User: A tyrosine sits on a strand beside a helical surface in my target, a KTSC domain-containing protein from Agrilactobacillus composti. How does my nanobody engage that site?

Target sequence: MIQLIELKLLSQSGNIVTYEFIVESEQRGQVQYNFESGQYRVEQQTITKYPTSYLVHLIAKLAEFSNLNQFPNSYTIAWY

Starting nanobody: QVQLQESGGGLVQAGGSLRLSCAASGRTHIIQRVGWFRQAPGKEREFVAAVNLRDGTTYYADSVKGRFTISRDNAKNTVFLQMNSLKPEDTAVYYCAGSLIDLGPDNEDDYIYWGKGTQVTVSS

Predicted complex (target, then binder):
């Protein structure tokens, strides 16, 4: 069974990127990620309704974007 | 992005002590928590201890409370596991692991980065 998080870039300012996310095409939220410190803030705590692996994959993908210095306007995270 | 390397394993008599080190390299600033896990042959890997790198909160499995101490040297990007009063039951490969989130300190599925492990053998 494939799990999904869809991302849409909302803004980037300084060291903070903000994405809207949609978990399983059901629950929407926003995440701010500081790629200098690794700290994050999830607005509208909808992702906590899911197993912690969803948060793990969300944050890991944002860390990957920062490592590549490429923040796509949209992206779909998928895993088993 | 992050590499973890354990050291300090070896052979020790029951009642002895060892100190394990977990050195982090690469983009270490993104790691929010470091944990230690261990696996004996033929057994499931189990949680040992963890430390939140931001606020210093520590967590221990019941089987090691009072005998093991986890700590961090901020300047060296290194986490230590001091193991005292070692027992034959502590014999295992010990892994350090890193997580990008600060939830579920004992849930190995929340840890993304893993070292290759270091063998600890406690003889009676």
């Amino acid at each position: 069974m494939i799990q999904l998080i869809e991302l849409k870039l909302l803004s980037q300012s300084g060291n903070i990127v903000t994405y809207e996310f949609i978990v399983e095409s059901e629950q929407r939220g926003q995440v701010q990620y500081n790629f200098e410190s690794g700290q994050y803030r999830v607005e509208q705590q909808t992702i906590t309704k899911y197993p912690t692996s969803y948060l793990v994959h969300l944050i890991a993908k944002l860390a990957e974007f920062s490592n590549l210095n490429q923040f796509p306007n949209s992206y779909t995270i998928a895993w088993y | 992005q992050v590499q973890l390397q354990e050291s300090g394993g070896g052979l020790v008599q029951a009642g002895g002590s060892l100190r394990l080190s977990c050195a982090a390299s690469g983009r270490t600033h993104i790691i929010q928590r470091v944990g230690w896990f261990r696996q004996a042959p033929g057994k499931e890997r189990e949680f040992v201890a963890a430390v939140n790198l931001r606020d210093g909160t520590t967590y221990y499995a019941d089987s090691v409370k009072g005998r093991f101490t986890i700590s961090r040297d901020n300047a060296k990007n290194t986490v230590f596991l001091q193991m005292n009063s070692l027992k034959p039951e502590d014999t295992a490969v010990y892994y350090c692991a890193g997580s990008l989130i600060d939830l579920g300190p004992d849930n190995e599925d929340d840890y993304i980065y893993w070292g290759k492990g270091t063998q600890v053998t406690v003889s009676s």

Reply: That is the target's Tyr40, numbering sequentially along each chain rather than by an antibody scheme. All structures and binding effects here are computed, not measured.

In CDR3, the binder's Ile101 lies against Tyr40 and the target's helical Leu55, Val56 and Ile59, flanked by binder Leu100 and Leu103. Binder Asp110 hydrogen-bonds to target Thr52. From CDR1, Arg27 reaches the target's Ala63, Ser66 and Asn67, and Gln32 bonds to the target's Gly38 backbone. Arg54 in CDR2 rests on target Gln39. This design is the incumbent until a mutant outranks it.

User: Characterise the predicted binding outcome of I30H.

Reply: Impaired binding is predicted. The binder's Ile30, in CDR1, only grazes target Tyr33, Gly38 and Ala63. Histidine settles against Tyr33 and Ala63 and hydrogen-bonds to Tyr33. Meanwhile, binder Arg27 trades its bonds to target Ala63 and Ser66 for one to Asn67. The polar ring may disturb the loop more than its new bond repays.

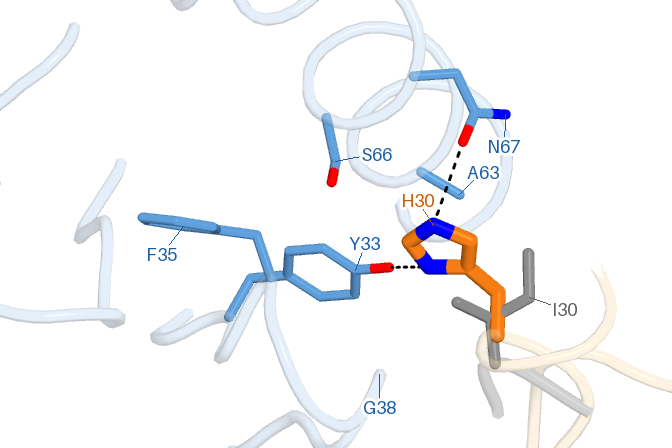
I30H near target Tyr33, Gly38 and Ala63, with the old side chain gray, the new one orange and target residues blue. The close-ups each come from a single predicted structure, whose polar contacts are dashed; the discussion ignores those that don't recur across predictions.

User: What would you expect R27F+H29L to do to binding strength?

Reply: Probably weaken it greatly. The mutant has no reliable modelled placement on the target. In the incumbent, Arg27 hydrogen-bonds to the target's Ala63 backbone and Ser66, while His29 rests on target Glu36 and Ser37. Two greasy CDR1 side chains may suit those polar surroundings poorly, but their effects cannot be separated.

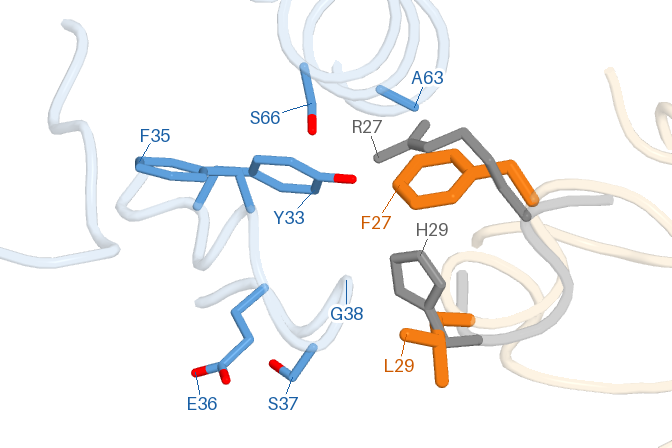
R27F+H29L beside target Glu36, Ser37, Ala63 and Ser66.

User: Which direction does the predicted affinity move with R54Y+D110Y?

Reply: Downward. The binder's Tyr54 bonds to the target's Ser37 backbone, replacing arginine's contact with Gln39. In CDR3, Tyr110 lies against target Thr52 and Val56 but lacks aspartate's bond to Thr52. Either ring could be too bulky for its place, and the starting design stays.

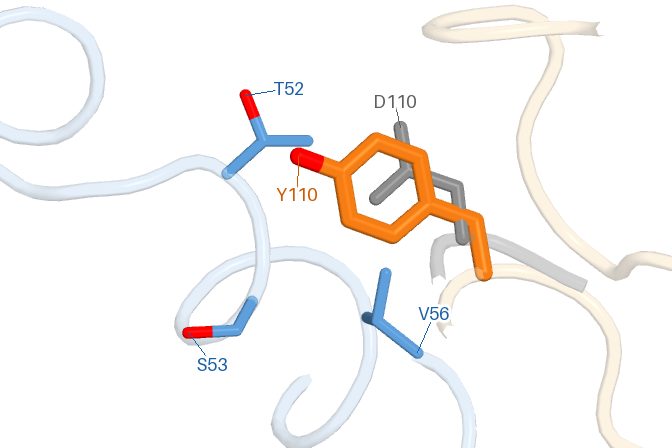
D110Y with target Thr52, Ser53 and Val56.

User: Characterise the predicted outcome of T57N+D102V.

Reply: Improved binding is predicted, so both edits enter the incumbent. The binder's Asp102 only brushes target Tyr40, whereas Val102 hydrogen-bonds to it through its own backbone. Valine favors an extended backbone and removes a charge beside an aromatic ring, which may help CDR3 settle. Binder Arg27 also gains a bond to target Asn67 and Gln32 closes on target Gly38, while binder Gln1 leaves Asn67. Position 57 in CDR2 has no lasting contact either way, so valine is the likelier cause, though it is not isolated.

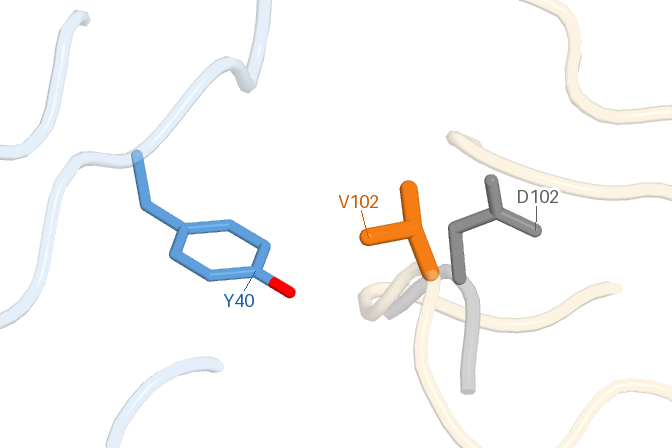
D102V beside target Tyr40.

User: What do you expect I101L+V102T to do to binding?

Reply: Probably weaken it sharply. The binder's Leu101 still meets target Tyr40, Leu55, Val56 and Ile59, and Thr102 keeps the backbone bond. The losses lie elsewhere: binder Leu103 leaves target Leu55, Gln32 eases off target Gly38, and Arg27 drops its bond to target Asn67. Leucine's different branching or threonine's hydroxyl may shift how the loop sits.

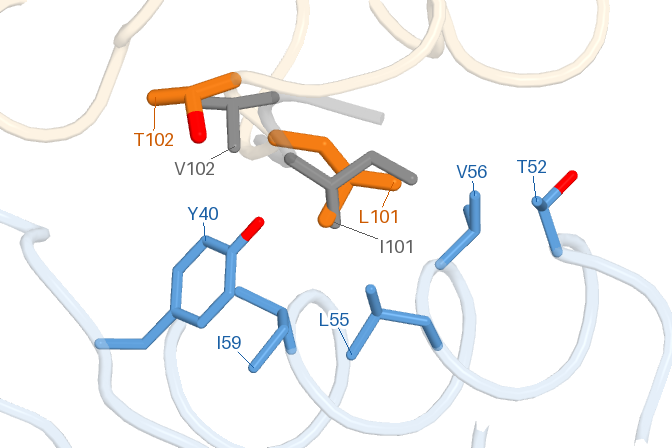
I101L+V102T among target Tyr40, Leu55, Val56 and Ile59.

User: Which way does the computed affinity move with Q32Y+L103M?

Reply: Far downward, with no dependable bound arrangement. The incumbent's Gln32 hydrogen-bonds to the backbone of target Ser37 and Gly38 and lies against Gly38 and Gln39, while its Leu103 touches target Leu55. A rigid tyrosine may be unable to stand in for a slim amide so near the backbone, although methionine could contribute too.

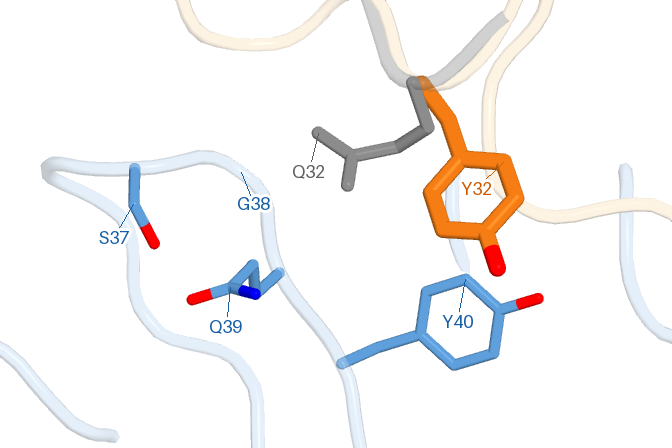
Q32Y laid onto the earlier design's pose, near target Ser37, Gly38 and Gln39.

User: Characterise the predicted outcome of I30L+L100R.

Reply: Severely impaired binding is predicted, and the mutant's position on the target is uncertain. The binder's Leu100 normally covers target Ile59 and Ala60, a nonpolar patch where arginine's charge would probably be costly. The CDR1 edit is chemically milder, at a position that only skims the target, but it cannot be cleared.

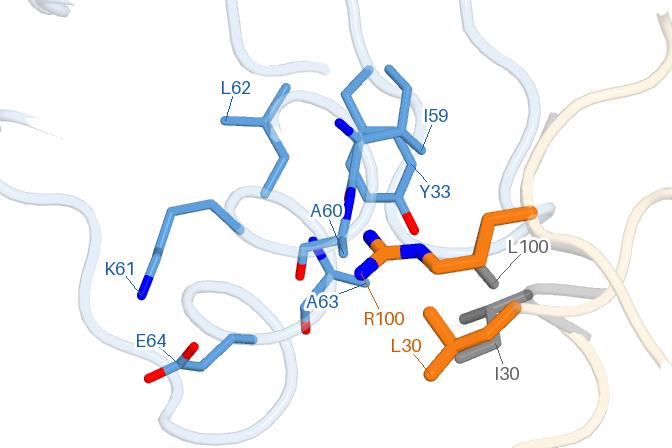
I30L+L100R laid onto the earlier design's pose, with target Tyr33, Ile59, Ala60 and Ala63.

User: What would you expect from I30Y?

Reply: Probably much weaker binding. Where isoleucine makes only glancing contact, the binder's Tyr30 lies against target Ala63 and Ser66 and hydrogen-bonds to Ser66 and the Asn67 backbone. Far away in CDR3, binder Ile112 loses target Val56. As with histidine, a polar ring here adds contacts yet fares worse, perhaps because accommodating it displaces other parts of the binder.

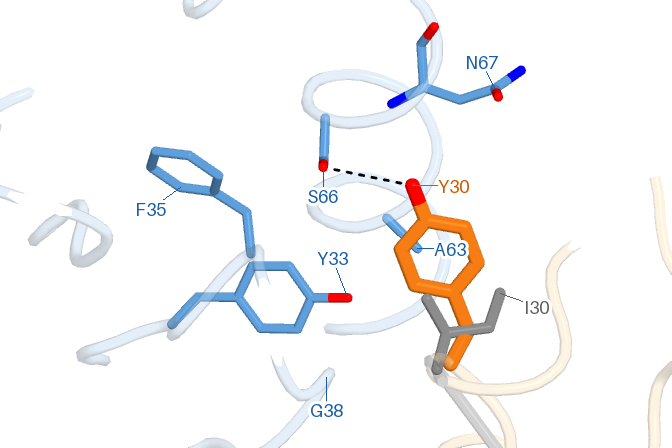
I30Y near target Ala63, Ser66 and Asn67.

User: Which direction does the predicted affinity move with R27P+L100V?

Reply: Nowhere much, so the incumbent stays. The binder's Pro27 still touches target Asn67 but gives up arginine's bonds to Ser66 and Asn67. Val100 covers target Ile59 and Ala60, as leucine does. Binder Ile30 gains contact with target Ala63, while Ile112 leaves target Val56. Unless the edits offset each other, Arg27's bonds are dispensable and position 100 accepts a smaller aliphatic residue.

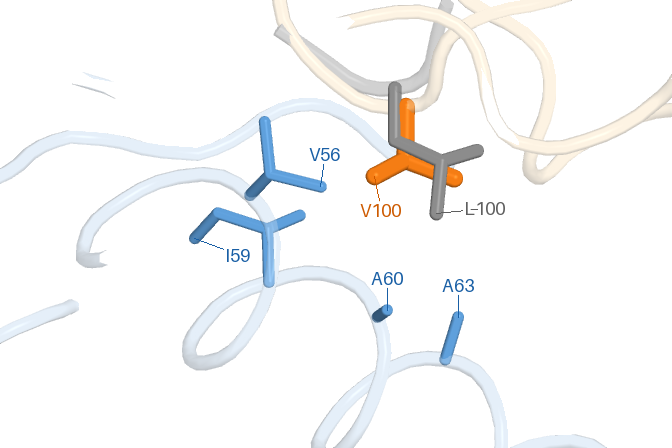
L100V with target Val56, Ile59, Ala60 and Ala63.

User: Characterise the predicted outcome of I101L+V102P.

Reply: Heavily impaired binding is predicted, without a trustworthy docking position. In the incumbent, Ile101 fills the hydrophobic patch beside target Tyr40, and Val102 bonds to that tyrosine through its backbone. Proline has no backbone NH and restricts the loop's shape, so it could disrupt this pairing. Leucine at 101 is also a suspect again.

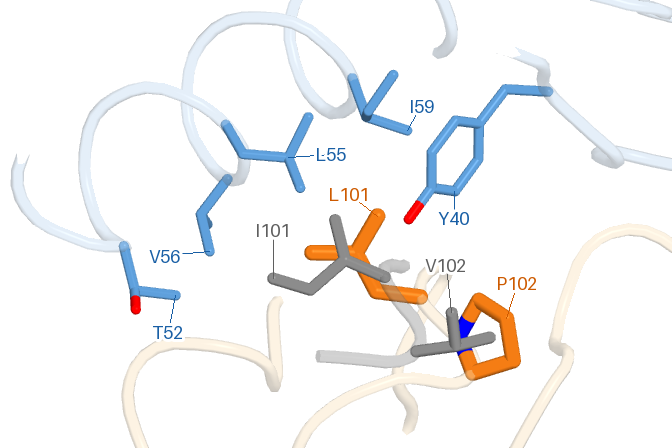
I101L+V102P beside target Tyr40, Leu55, Val56 and Ile59.

User: What do you expect Q32Y+R54Q to do to binding strength?

Reply: Probably weaken it greatly; no convincing complex emerges. The edits replace the binder's Gln32, which bonds to the backbone of target Ser37 and Gly38, and Arg54, which rests on target Gln39. Tyr32 gives this result with different partner edits, which points toward the ring without proving it responsible.

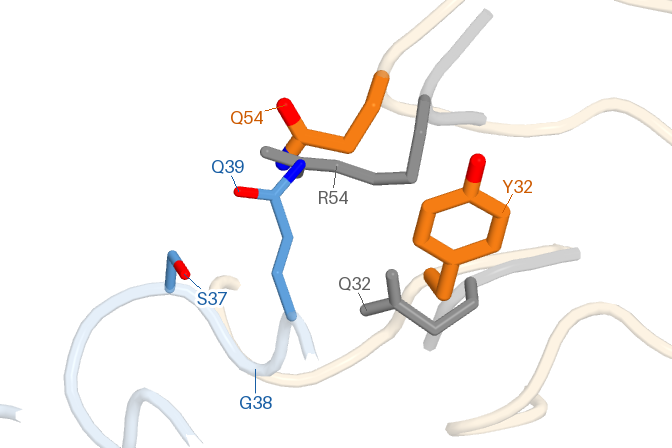
Q32Y+R54Q with target Ser37, Gly38 and Gln39.

User: Which way does the computed affinity move with D110E?

Reply: Upward, and Glu110 joins the incumbent. The binder's Asp110 hydrogen-bonds to target Thr52 and touches Val56, whereas glutamate only brushes both. Binder Ile112 also loses Val56. The edit keeps the negative charge and adds reach and flexibility, but the contacts do not explain the gain.

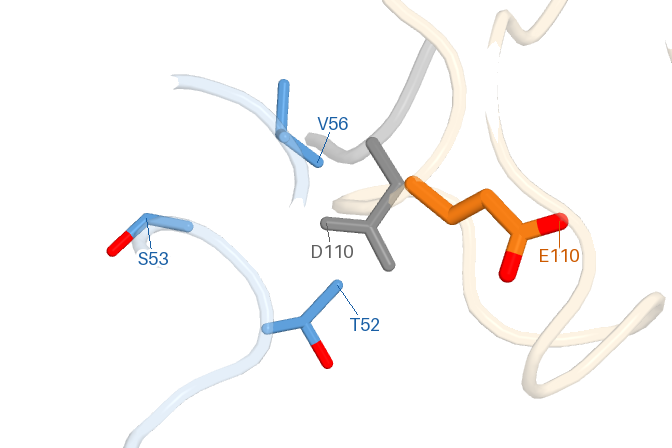
D110E near target Thr52, Ser53 and Val56.

User: Characterise the predicted outcome of I101L+L103Y.

Reply: Strongly impaired binding is predicted. The binder's Leu101 keeps isoleucine's partners, target Tyr40, Leu55, Val56 and Ile59. Tyr103 reaches target Thr48 instead of Leu55, the partner of the leucine it replaces. The ring may be too large to stay beside Leu55, but the edit at 101 could equally cause the drop.

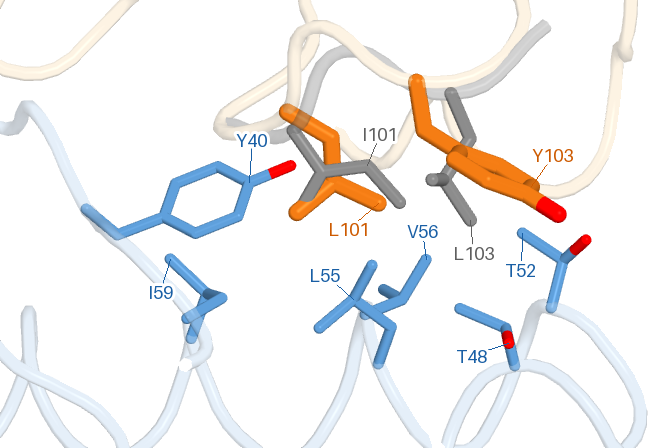
I101L+L103Y among target Tyr40, Thr48, Leu55, Val56 and Ile59.

User: What would you expect I101L+L103I to do?

Reply: Probably weaken binding sharply. Both CDR3 residues keep their target partners, with Leu101 in the hydrophobic patch and Ile103 against Leu55. However, binder Val102 loses its backbone bond to target Tyr40, and Gln32 loosens from target Gly38. The edits merely swap isomers, so shape appears to matter beyond hydrophobicity. Leu101 recurs in large predicted losses, though never alone.

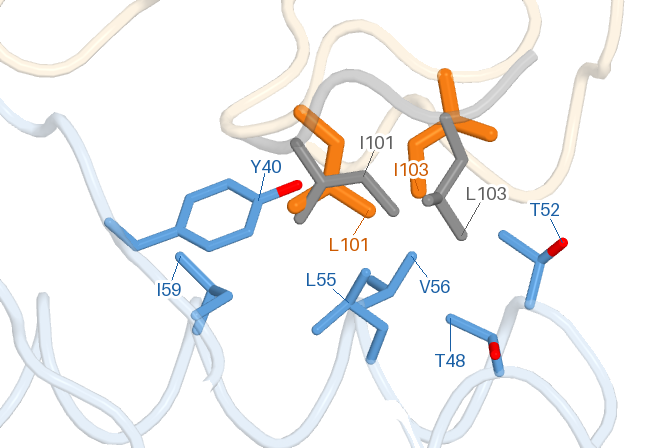
I101L+L103I with target Tyr40, Leu55, Val56 and Ile59.

User: Which direction does the predicted affinity move with R27K+I101F?

Reply: Steeply downward, and the mutant cannot be placed with any assurance. Lysine keeps the charge of the binder's Arg27, which bonds to the target's Ala63 backbone and Asn67. Since even proline appears tolerable there, Phe101 is the stronger suspect. Its broad ring may not fit where isoleucine nestles between target Tyr40 and the helix.

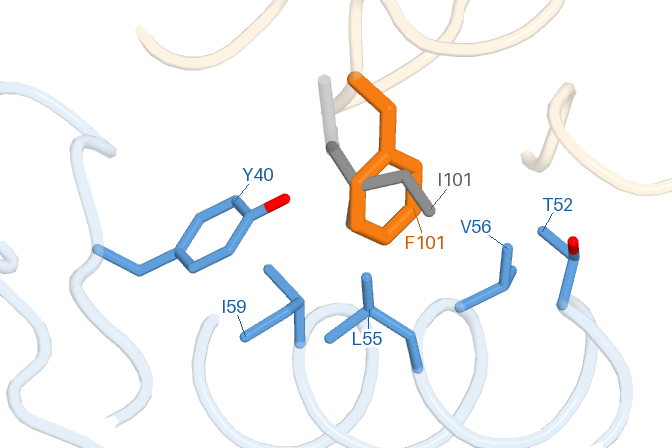
I101F among target Tyr40, Leu55, Val56 and Ile59.

User: Characterise the predicted outcome of L103E+G104D.

Reply: Improved binding is predicted, and the incumbent takes both edits. The binder's Glu103 keeps leucine's contact with target Leu55 and adds a hydrogen bond to Tyr40. Glutamate plausibly suits this border, offering a carbon stem to the leucine and a polar tip to the tyrosine. Binder position 104 has no persistent target contact as glycine or aspartate, but the edit might stiffen the loop, so the credit stays with the pair.

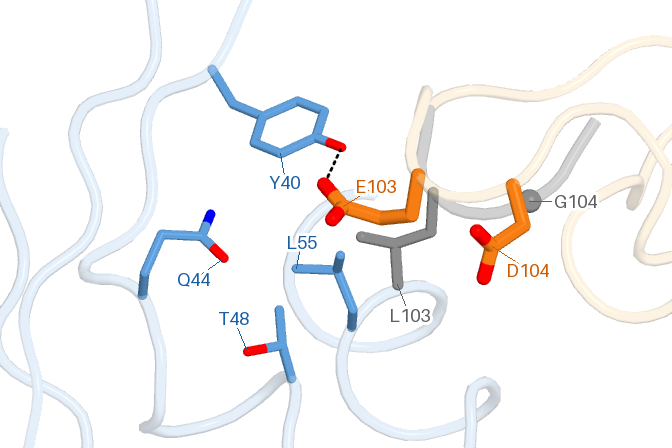
L103E+G104D near target Tyr40, Gln44, Thr48 and Leu55.

User: What do you expect Q32V+R54Q to do to binding?

Reply: Probably weaken it. The binder's Gln54 preserves what Arg54 does in this incumbent, bonding to the target's Ser37 backbone and touching Gln39. Val32 still touches target Gly38 but loses Gln39 and the backbone bonds to Ser37 and Gly38. That suggests the amide at 32 matters, although losing arginine's charge could also count.

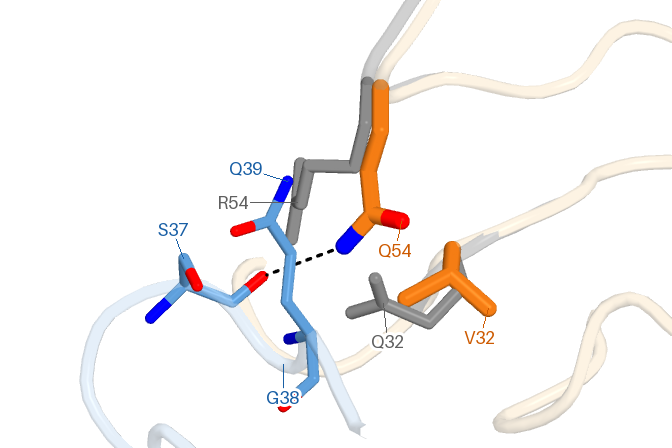
Q32V+R54Q beside target Ser37, Gly38 and Gln39.

User: Which way does the computed affinity move with L100I+I101Y?

Reply: Far downward, with no credible bound position. The incumbent's Leu100 covers target Ile59 and Ala60, and its Ile101 sits among target Tyr40, Leu55, Val56 and Ile59. Branched valine appears acceptable at 100, so isoleucine there is the lesser suspect. Tyr101, like phenylalanine, may crowd the patch.

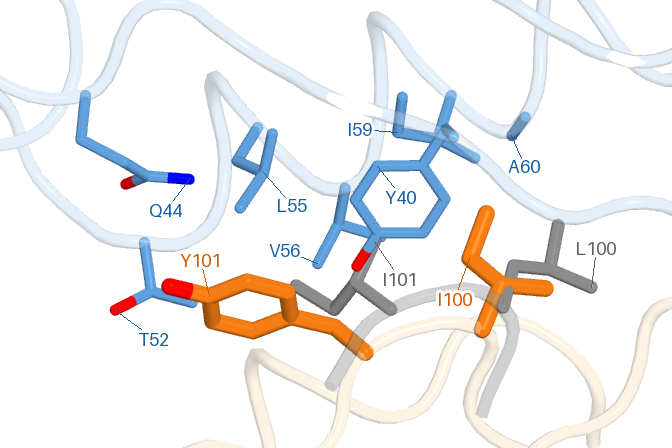
L100I+I101Y with target Tyr40, Leu55, Val56, Ile59 and Ala60.

User: Which design ranks best overall?

Reply: The incumbent, carrying T57N+D102V+L103E+G104D+D110E. It is predicted to bind far better than the start, with a confidently modelled interface in which binder Asn107 hydrogen-bonds to target Thr52, and binder Asp109 and Glu110 lie against that threonine.

Its sequence: QVQLQESGGGLVQAGGSLRLSCAASGRTHIIQRVGWFRQAPGKEREFVAAVNLRDGNTYYADSVKGRFTISRDNAKNTVFLQMNSLKPEDTAVYYCAGSLIVEDPDNEDEYIYWGKGTQVTVSS

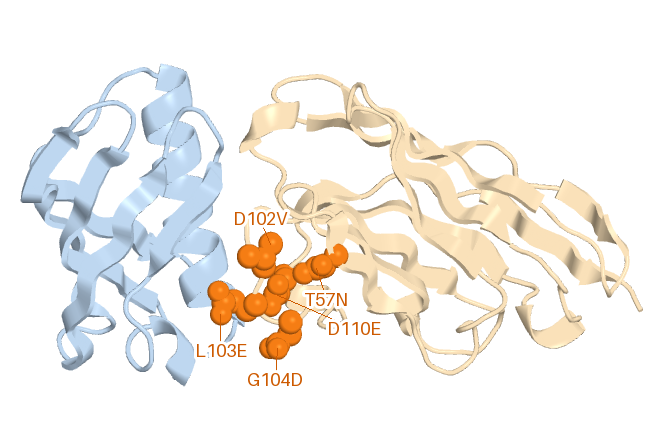
The whole final complex, with the target pale blue, the binder pale orange and side chains that differ from the start as orange spheres.

User: What does this target want from a binder?

Reply: The predictions favor a closely fitted aliphatic center with polar residues around it. Keep binder Ile101 against target Tyr40, Leu55, Val56 and Ile59, with leucine or perhaps valine at 100 covering Ile59 and Ala60. Engage Tyr40 further through the backbone of binder Val102 and a glutamate at 103. Keep binder Gln32 bonded to the backbone of target Ser37 and Gly38, with Arg54 alongside, and prefer glutamate to aspartate at 110 near target Thr52. The binder's Arg27 looks more negotiable.

They disfavor histidine or tyrosine at binder position 30. With less certainty, because those edits come paired, they also disfavor leucine or aromatic rings at 101, arginine at 100, threonine or proline at 102, and tyrosine or valine at 32. On this surface, an added hydrogen bond does not by itself promise better predicted binding.